The starting design is a nanobody that sits against the strands and neighbouring loops of a cupin domain protein, touching it with all three CDR loops.

Target: MGEFNLKDFVSFSENDAVLTDLCDSEKVRVNLLCMEEGQTALENTNDQKVVVIVNTGNGYVVTGEGEQGVEEGTLIIFESGEARSLKAKTKLTALVTTILKG

Starting nanobody: EVQLVESGGGVVQPGRSLRLSCAASGFPFRHYSMHWVRQAPGKGLEWIGNIMVGGLTEYNPSLKSLVTISRDDSTNTLYLQMNSLRAEDTAIYYCARRKPYGGGRDFSLFYWGKGTLVTVSS

This is the structural model for those sequences.
Amino acid sequence: MGEFNLKDFVSFSENDAVLTDLCDSEKVRVNLLCMEEGQTALENTNDQKVVVIVNTGNGYVVTGEGEQGVEEGTLIIFESGEARSLKAKTKLTALVTTILKG
Amino acid sequence: EVQLVESGGGVVQPGRSLRLSCAASGFPFRHYSMHWVRQAPGKGLEWIGNIMVGGLTEYNPSLKSLVTISRDDSTNTLYLQMNSLRAEDTAIYYCARRKPYGGGRDFSLFYWGKGTLVTVSS
């Protein structure tokens, strides 16, 4: 059993969004995503099913259908093949779960 | 930028134990799961296992009883302990870190070390 307090793993970088590997198994990857204001993430994940829950902060999800605001507690489900990115409006943390094809 | 340097390989006799090290630099080591992979002569890559943030490990079921992976985040070092070595364990052993996105056992999605050769021979 793995147990994490997310606040213990929060880390930011001025260069790029930070992804911390909380779980890295054959079928599931779980990351804590930490973004400074203005950073983007997830644009290289279009071929995977990805579930995101915003832990703190505000931002936007950008898809082929446009931009949608997200905030603390927002859950987003991206299906494989859907274009996506996440842009931080404020400092933002999120839990990112990637469902891997077996 | 990402650099992984394995050490500790060499010639050992069957039945002996060996501990490999991997020095990591160019990234915040404590934030990443780290992997060991090996390649025997004329064979494909074989995933050995990983160690995740917080110390949780996962192993290839066929190797689980033979290996132990550990890490030291204060020195940015990954370890592989191998026990009861056999001639079939002869391989180049690689330290690896997964690229930021993706997952699974797709080896094209890893940054690789240079490898360290382990030869198990009488």
């Amino acid at each position: 059993m793995g147990e994490f307090n997310l606040k213990d793993f929060v880390s930011f970088s001025e260069n790029d969004a930070v992804l911390t590997d909380l779980c890295d198994s054959e079928k599931v990857r779980v990351n804590l995503l930490c973004m400074e204001e203005g950073q983007t993430a997830l644009e290289n994940t279009n071929d995977q099913k990805v579930v995101v829950i915003v832990n703190t902060g505000n931002g936007y999800v950008v898809t082929g259908e446009g931009e949608q605001g997200v905030e603390e507690g927002t859950l987003i489900i991206f299906e494989s093949g859907e274009a996506r990115s996440l842009k931080a409006k404020t400092k933002l943390t999120a839990l990112v779960t990637t469902i891997l094809k077996g | 930028e990402v650099q992984l340097v394995e050490s500790g390989g060499g010639v050992v006799q069957p039945g002996r134990s060996l501990r490999l090290s991997c020095a990591a630099s160019g990234f915040p080591f404590r934030h990443y799961s780290m992997h060991w992979v090996r390649q025997a002569p004329g064979k494909g890559l074989e995933w050995i296992g990983n160690i995740m943030v917080g110390g949780l490990t996962e192993y290839n079921p066929s190797l689980k009883s033979l290996v132990t992976i550990s890490r030291d985040d204060s020195t940015n070092t990954l370890y592989l302990q191998m026990n009861s070595l056999r001639a079939e364990d002869t391989a180049i052993y690689y330290c690896a870190r997964r690229k930021p996105y993706g997952g699974g056992r797709d080896f094209s999605l890893f940054y690789w070390g240079k490898g360290t050769l382990v030869t198990v021979s009488s």

CDR1 pairs backbone to backbone with target Asp21, CDR2 reaches target Phe9 and Cys23, and CDR3 lies over target Arg29. All three meet target Asp24. Numbering is sequential along each chain.

Structures and outcomes alike come from computational prediction, not measurement. Every edit is made to the nanobody, and each mutant is compared with the template, the best design so far.

## Mutant 1

His31 in CDR1 hydrogen-bonds to target Thr20 and Asp21, while Gly104 in CDR3 grazes target Glu26. What does H31R+G104M do?

Result: Computed binding goes down sharply. No reliable pose emerges to show which edit is responsible.

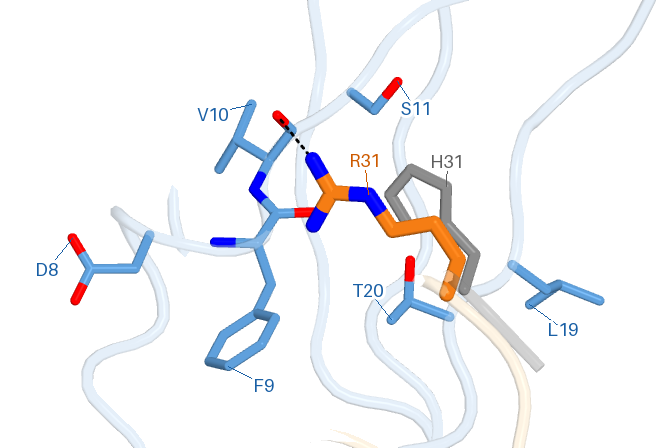
H31R, with the old side chain gray, the new one orange, and target residues including Phe9 and Thr20 blue. The close-ups each come from a single predicted structure, whose polar contacts are dashed; the discussion ignores those that don't recur across predictions.

## Mutant 2

Glu58 in CDR2 rests against target Ser25, and His31 against target Thr20. How does H31R+E58G fare?

Result: Computed binding goes down. The pose is too uncertain to suggest why.

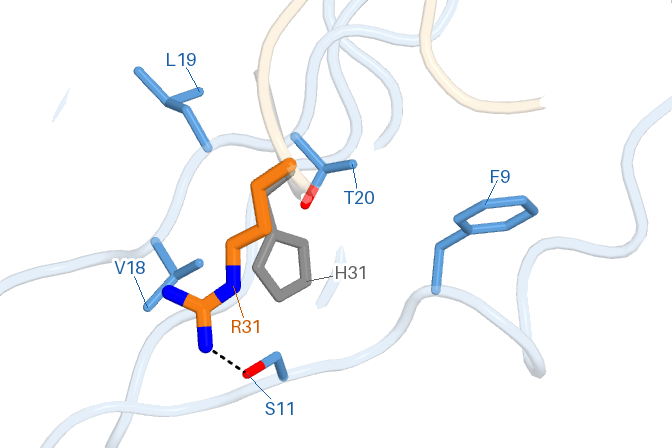
H31R near target Phe9, Val18 and Thr20.

## Mutant 3

Ser33 in CDR1 touches target Asp21 and Asp24; Tyr101 in CDR3 covers target Leu19 and Leu42. What follows from S33K+Y101Q?

Result: The pair sends computed binding far down, leaving no trustworthy model of the contacts.

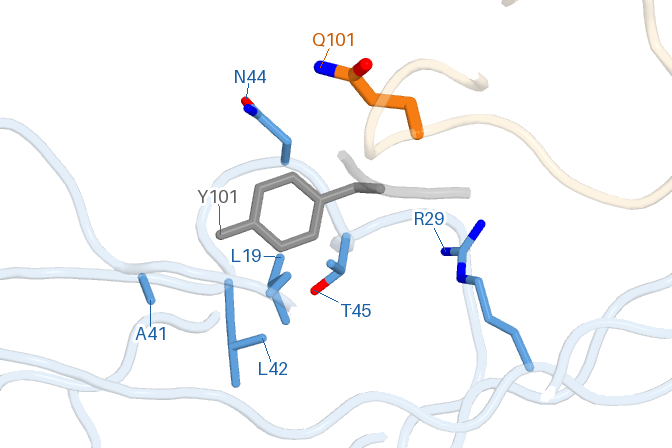
Y101Q among target Leu19, Leu42 and Thr45.

## Mutant 4

The backbone of Gly102 in CDR3 hydrogen-bonds to target Arg29. What happens with G102D?

Result: Computed binding goes down. Aspartate only brushes target Gln48 and Leu100, and the Arg29 bond disappears, suggesting that the new charge finds no useful partner.

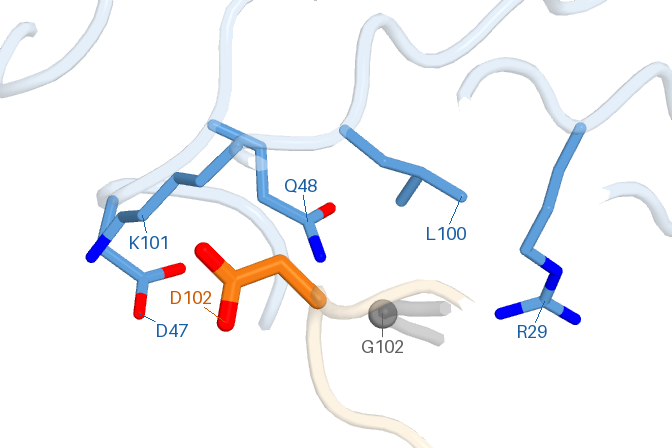
G102D beside target Arg29, Gln48 and Leu100.

## Mutant 5

Arg98 in CDR3 forms a salt bridge with target Asp24 and lies against target Arg29. What does R98P do?

Result: Computed binding goes up, and R98P enters the template. Proline still touches target Arg29; relief from repulsion between two positive charges probably outweighs the lost bridge.

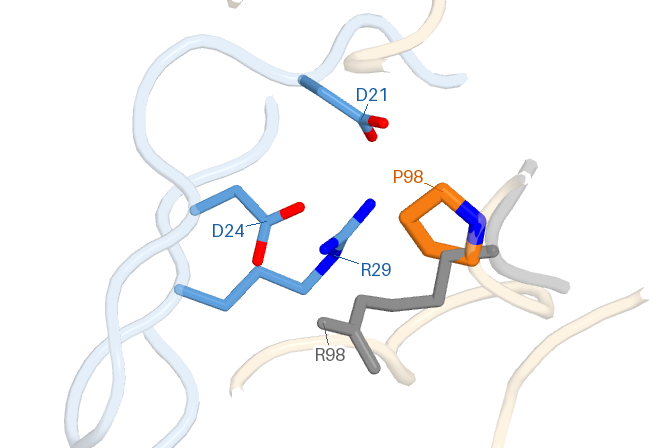
R98P near target Asp21, Asp24 and Arg29.

## Mutant 6

Tyr32 in CDR1 skims target Leu19 and Asp21; Val53 in CDR2 contacts target Phe9, Thr20 and Asp21. How does Y32K+V53I compare?

Result: Computed binding goes up, and both edits are kept. Lysine forms a salt bridge with target Asp21, while isoleucine reaches hydrophobic target Phe4, Phe9 and Leu22. Either could explain the gain.

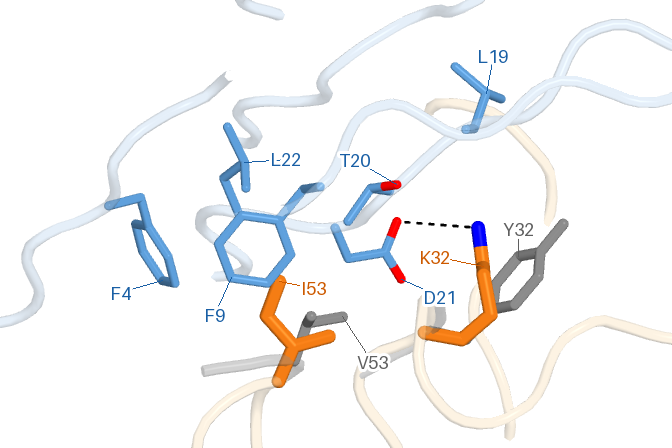
Y32K+V53I with target Phe4, Phe9, Asp21 and Leu22.

## Mutant 7

Tyr101 now lies on target Leu19, Leu42, Thr45 and Val96. What is the effect of Y101E?

Result: The edit takes computed binding down. Glutamate contacts target Asn44 and Gln48 instead, abandoning a largely hydrophobic patch that likely suits an aromatic ring better.

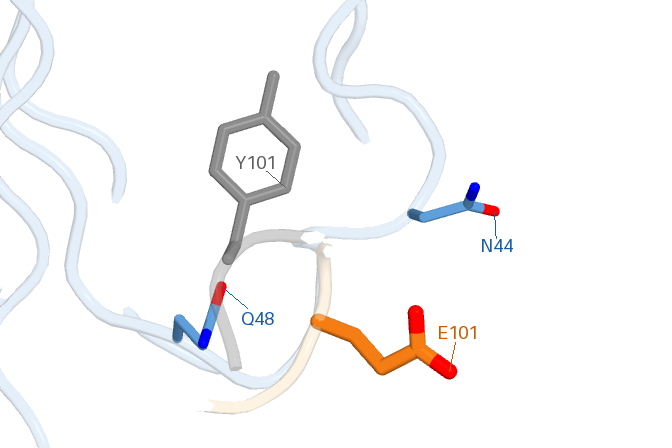
Y101E near target Asn44 and Gln48, with the old binder laid onto the new pose.

## Mutant 8

Ser33 hydrogen-bonds to target Asp21 and Asp24, and Asn50 in CDR2 to the latter's backbone. What comes of S33H+N50K?

Result: Computed binding goes down steeply, although those bonds persist and lysine adds a salt bridge with target Asp24. Crowding is possible, but the contacts give no clear explanation.

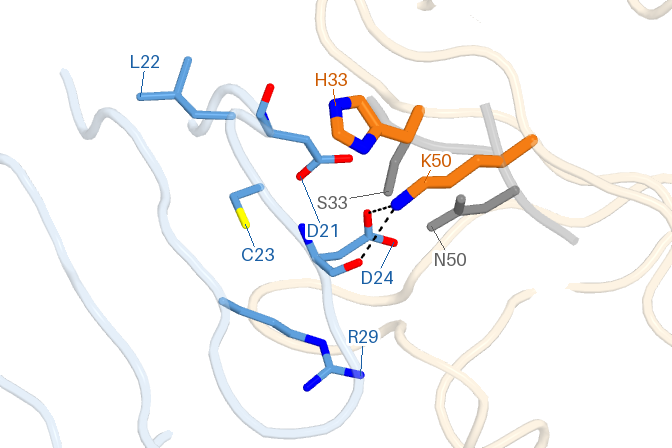
S33H+N50K along target Asp21, Cys23 and Asp24.

## Mutant 9

His31 sits on target Thr20, while Glu58 now scarcely reaches target Asp24 and Ser25. What does H31R+E58L do?

Result: Computed binding goes up, so both edits join the template. Arginine retains histidine's contacts and adds a hydrogen bond to target Phe9's backbone; leucine settles against target Ser25. The earlier losses with H31R may therefore reflect its partner edits or the older template.

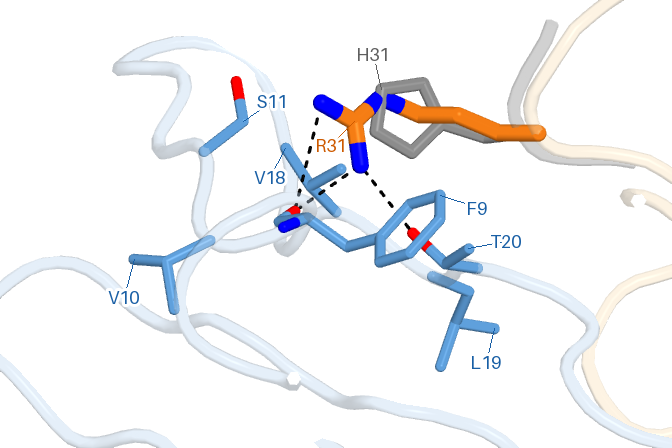
H31R beside target Phe9, Val18 and Thr20.

## Mutant 10

Tyr101 still covers target Leu19, Leu42, Thr45 and Val96. How does Y101W fare?

Result: Computed binding holds about level, and tyrosine stays. Tryptophan additionally reaches target Asn31 and Leu33, but either ring apparently covers this patch adequately.

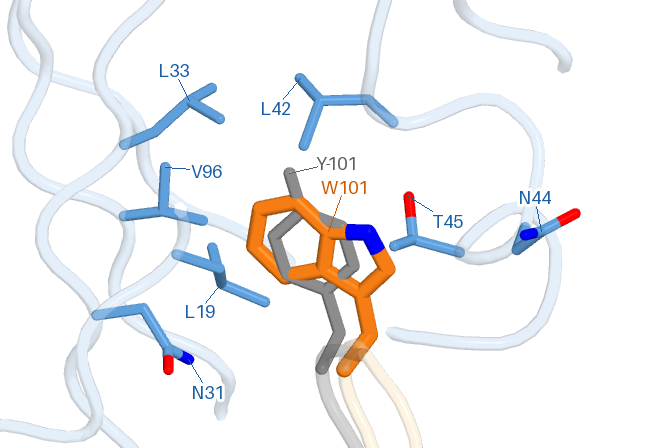
Y101W among target Leu19, Leu33, Leu42 and Val96.

## Mutant 11

In CDR2, Met52 contacts target Cys23 and Asp24, and Ile53 target Phe4, Phe9, Asp21 and Leu22. What happens with M52R+I53F?

Result: Computed binding goes far down. Arginine trades methionine's packing for a hydrogen bond to target Leu22's backbone, and phenylalanine misses target Phe4 and Leu22. Poorer packing at either position could be responsible.

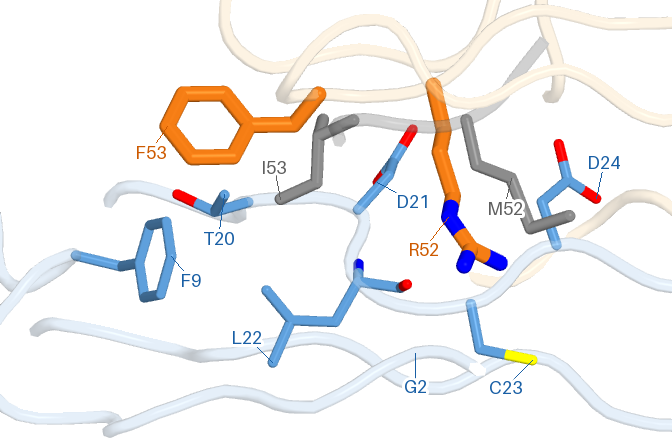
M52R+I53F near target Phe9, Leu22 and Cys23.

## Mutant 12

Ser33 both touches and hydrogen-bonds to target Asp24. What does S33N change?

Result: This single edit drives computed binding sharply down. Asparagine keeps the contact but loses that hydrogen bond, suggesting a site sized for serine's small hydroxyl.

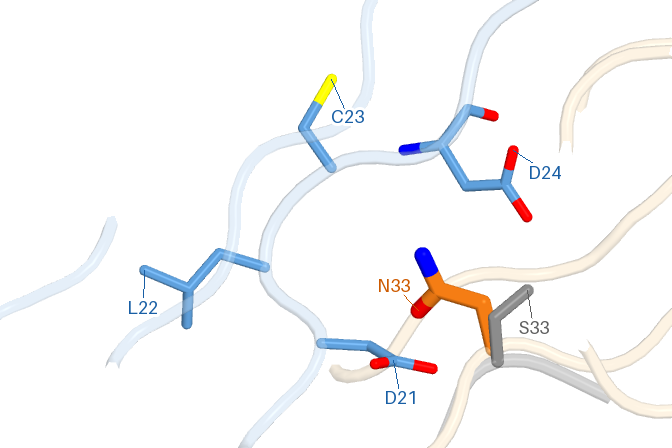
S33N beside target Asp21 and Asp24.

## Mutant 13

Ile53 meets target Phe4, Phe9 and Leu22; Gly103 in CDR3 grazes target Asp24 and Arg29. How does I53V+G103H compare?

Result: Computed binding goes down by a wide margin. Valine loses target Phe4 and Leu22, while histidine hydrogen-bonds to target Gln48. Reduced hydrophobic contact, a disturbed loop or both may be the cause.

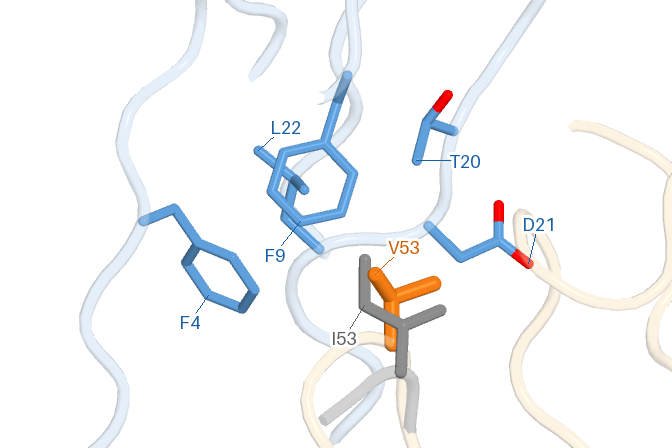
I53V with target Phe4, Phe9 and Leu22.

## Mutant 14

Ile53 occupies that same hydrophobic patch and also touches target Asp21. What follows from I53P?

Result: Computed binding goes down heavily. Proline contacts only target Asp21, whose salt bridge with binder Lys32 disappears. Leaving the target's phenylalanines uncovered is a likely cost.

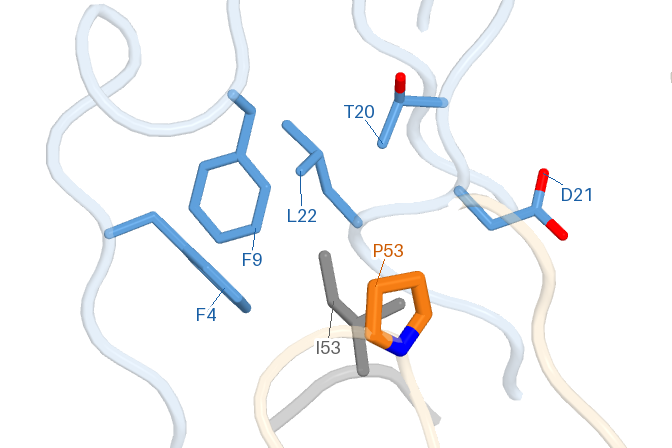
I53P near target Phe4, Phe9 and Asp21.

## Mutant 15

Gly104 now hydrogen-bonds through its backbone to target Asp24. What does G104K do?

Result: With lysine here, computed binding goes far down. It rests against target Glu26, but the backbone bond is gone, perhaps because the loop needs glycine's flexibility.

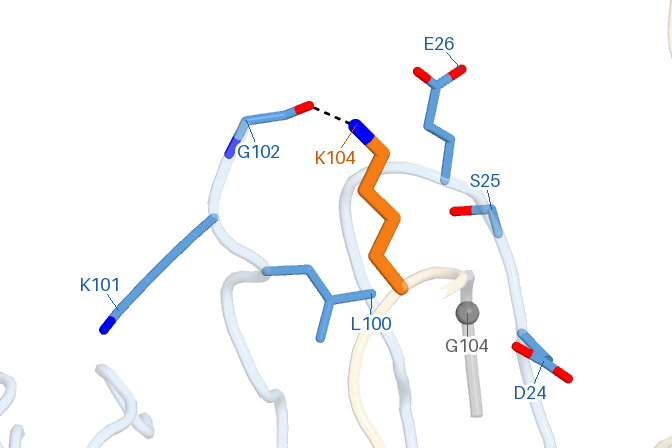
G104K beside target Asp24, Ser25 and Glu26.

## Mutant 16

Gly102 still makes its backbone hydrogen bond to target Arg29. How does G102L fare?

Result: Computed binding goes up, and G102L is carried forward. Unlike aspartate, leucine preserves that bond and lies against target Gln48. Binder Ser33 gains hydrogen bonds to target Asp21 and Arg29. These gains plausibly outweigh losses that include binder Lys32's salt bridge and Gly104's backbone bond.

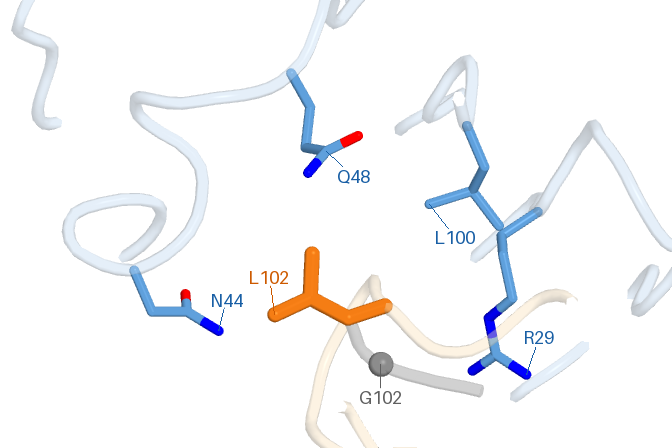
G102L among target Arg29, Asn44 and Gln48.

## Mutant 17

Leu58 leans on target Ser25, while Gly104 now only brushes target Ser25, Glu26 and Leu100. What comes of L58R+G104P?

Result: Computed binding goes down sharply. Arginine still touches target Ser25, but proline meets target Gln48, the pose shifts, and binder Ser33 loses its new bonds. Proline's rigidity may contribute, though neither edit is tested alone.

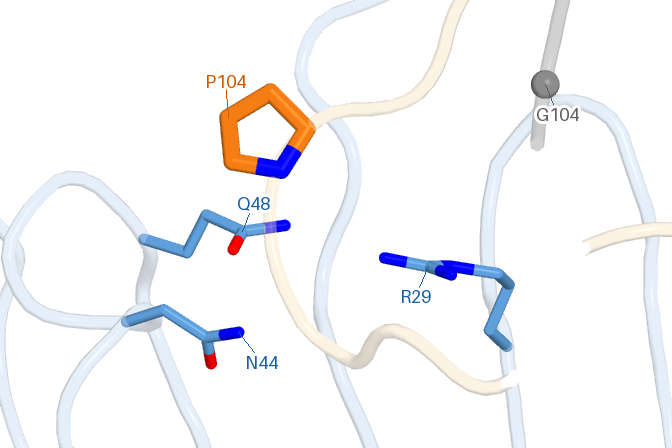
G104P near target Arg29, Asn44 and Gln48, with the old binder laid onto the new pose.

## Mutant 18

Lys32 hydrogen-bonds to target Leu19's backbone, and Arg105 in CDR3 contacts target Glu26. What happens with K32R+R105K?

Result: The swap pushes computed binding far down, despite new salt bridges to target Asp21 and Glu26. Binder Arg32 approaches target Arg29, so repulsion is one possible cause.

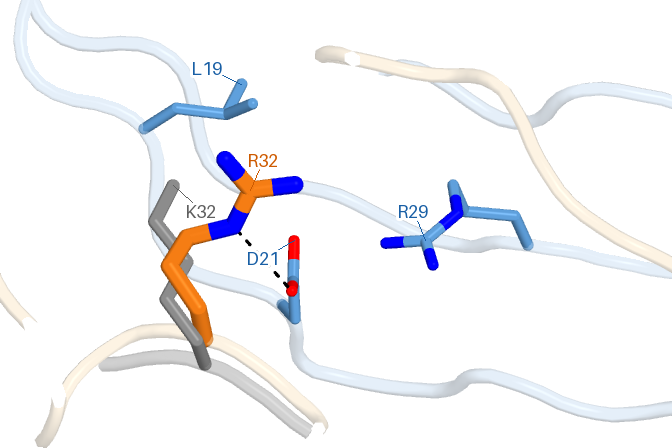
K32R with target Leu19, Asp21 and Arg29.

## Mutant 19

Gly104 makes only glancing contact with target Ser25, Glu26 and Leu100. What is the effect of G104A?

Result: Even one added methyl sends computed binding steeply down. Alanine just grazes target Leu100, and binder Ser33 loses hydrogen bonds to target Asp21 and Arg29. Glycine probably permits a loop shape that supports contacts elsewhere.

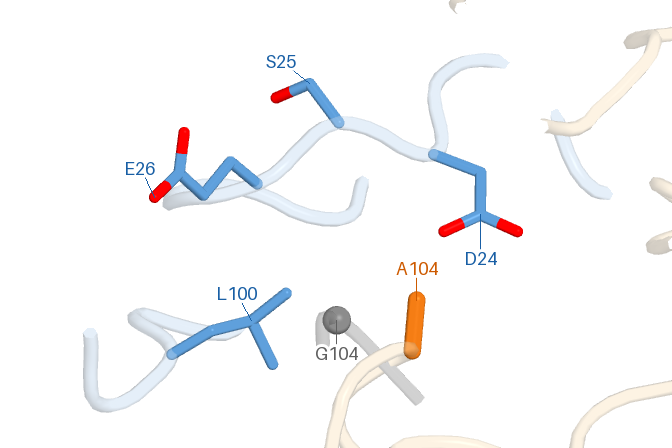
G104A near target Asp24, Glu26 and Leu100.

## The design and its lessons

The best design is mutant 16, carrying H31R+Y32K+V53I+E58L+R98P+G102L, with computed binding far above the start and a confidently predicted interface.

Its sequence: EVQLVESGGGVVQPGRSLRLSCAASGFPFRRKSMHWVRQAPGKGLEWIGNIMIGGLTLYNPSLKSLVTISRDDSTNTLYLQMNSLRAEDTAIYYCARPKPYLGGRDFSLFYWGKGTLVTVSS

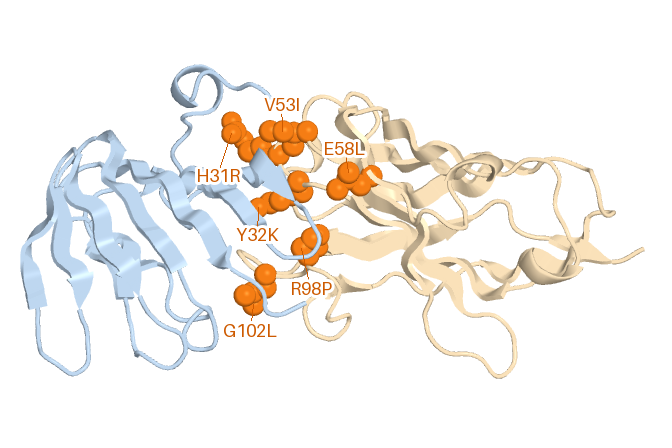
The whole final complex, with the target pale blue, the binder pale orange and the changed side chains as orange spheres.

The predictions favor a polar centre flanked by hydrophobic contacts. Centrally, the binder's small Ser33, with His35 and Asn50, hydrogen-bonds to target Asp24. On the flanks, they favor isoleucine at binder position 53 against target Phe4 and Phe9, and an aromatic ring at position 101 over target Leu19, Leu42 and Val96. Near target Arg29, the binder's uncharged Pro98 and Leu102 are preferred. Binder Arg31, Lys32 and Leu58 also fit, though each was gained in a paired edit.

On the binder, the predictions argue against enlarging Ser33, placing proline at 53, putting acidic side chains at 101 or 102, or bringing arginine close to target Arg29. They also favor keeping binder Gly104, which touches little but tolerates none of the replacements tried.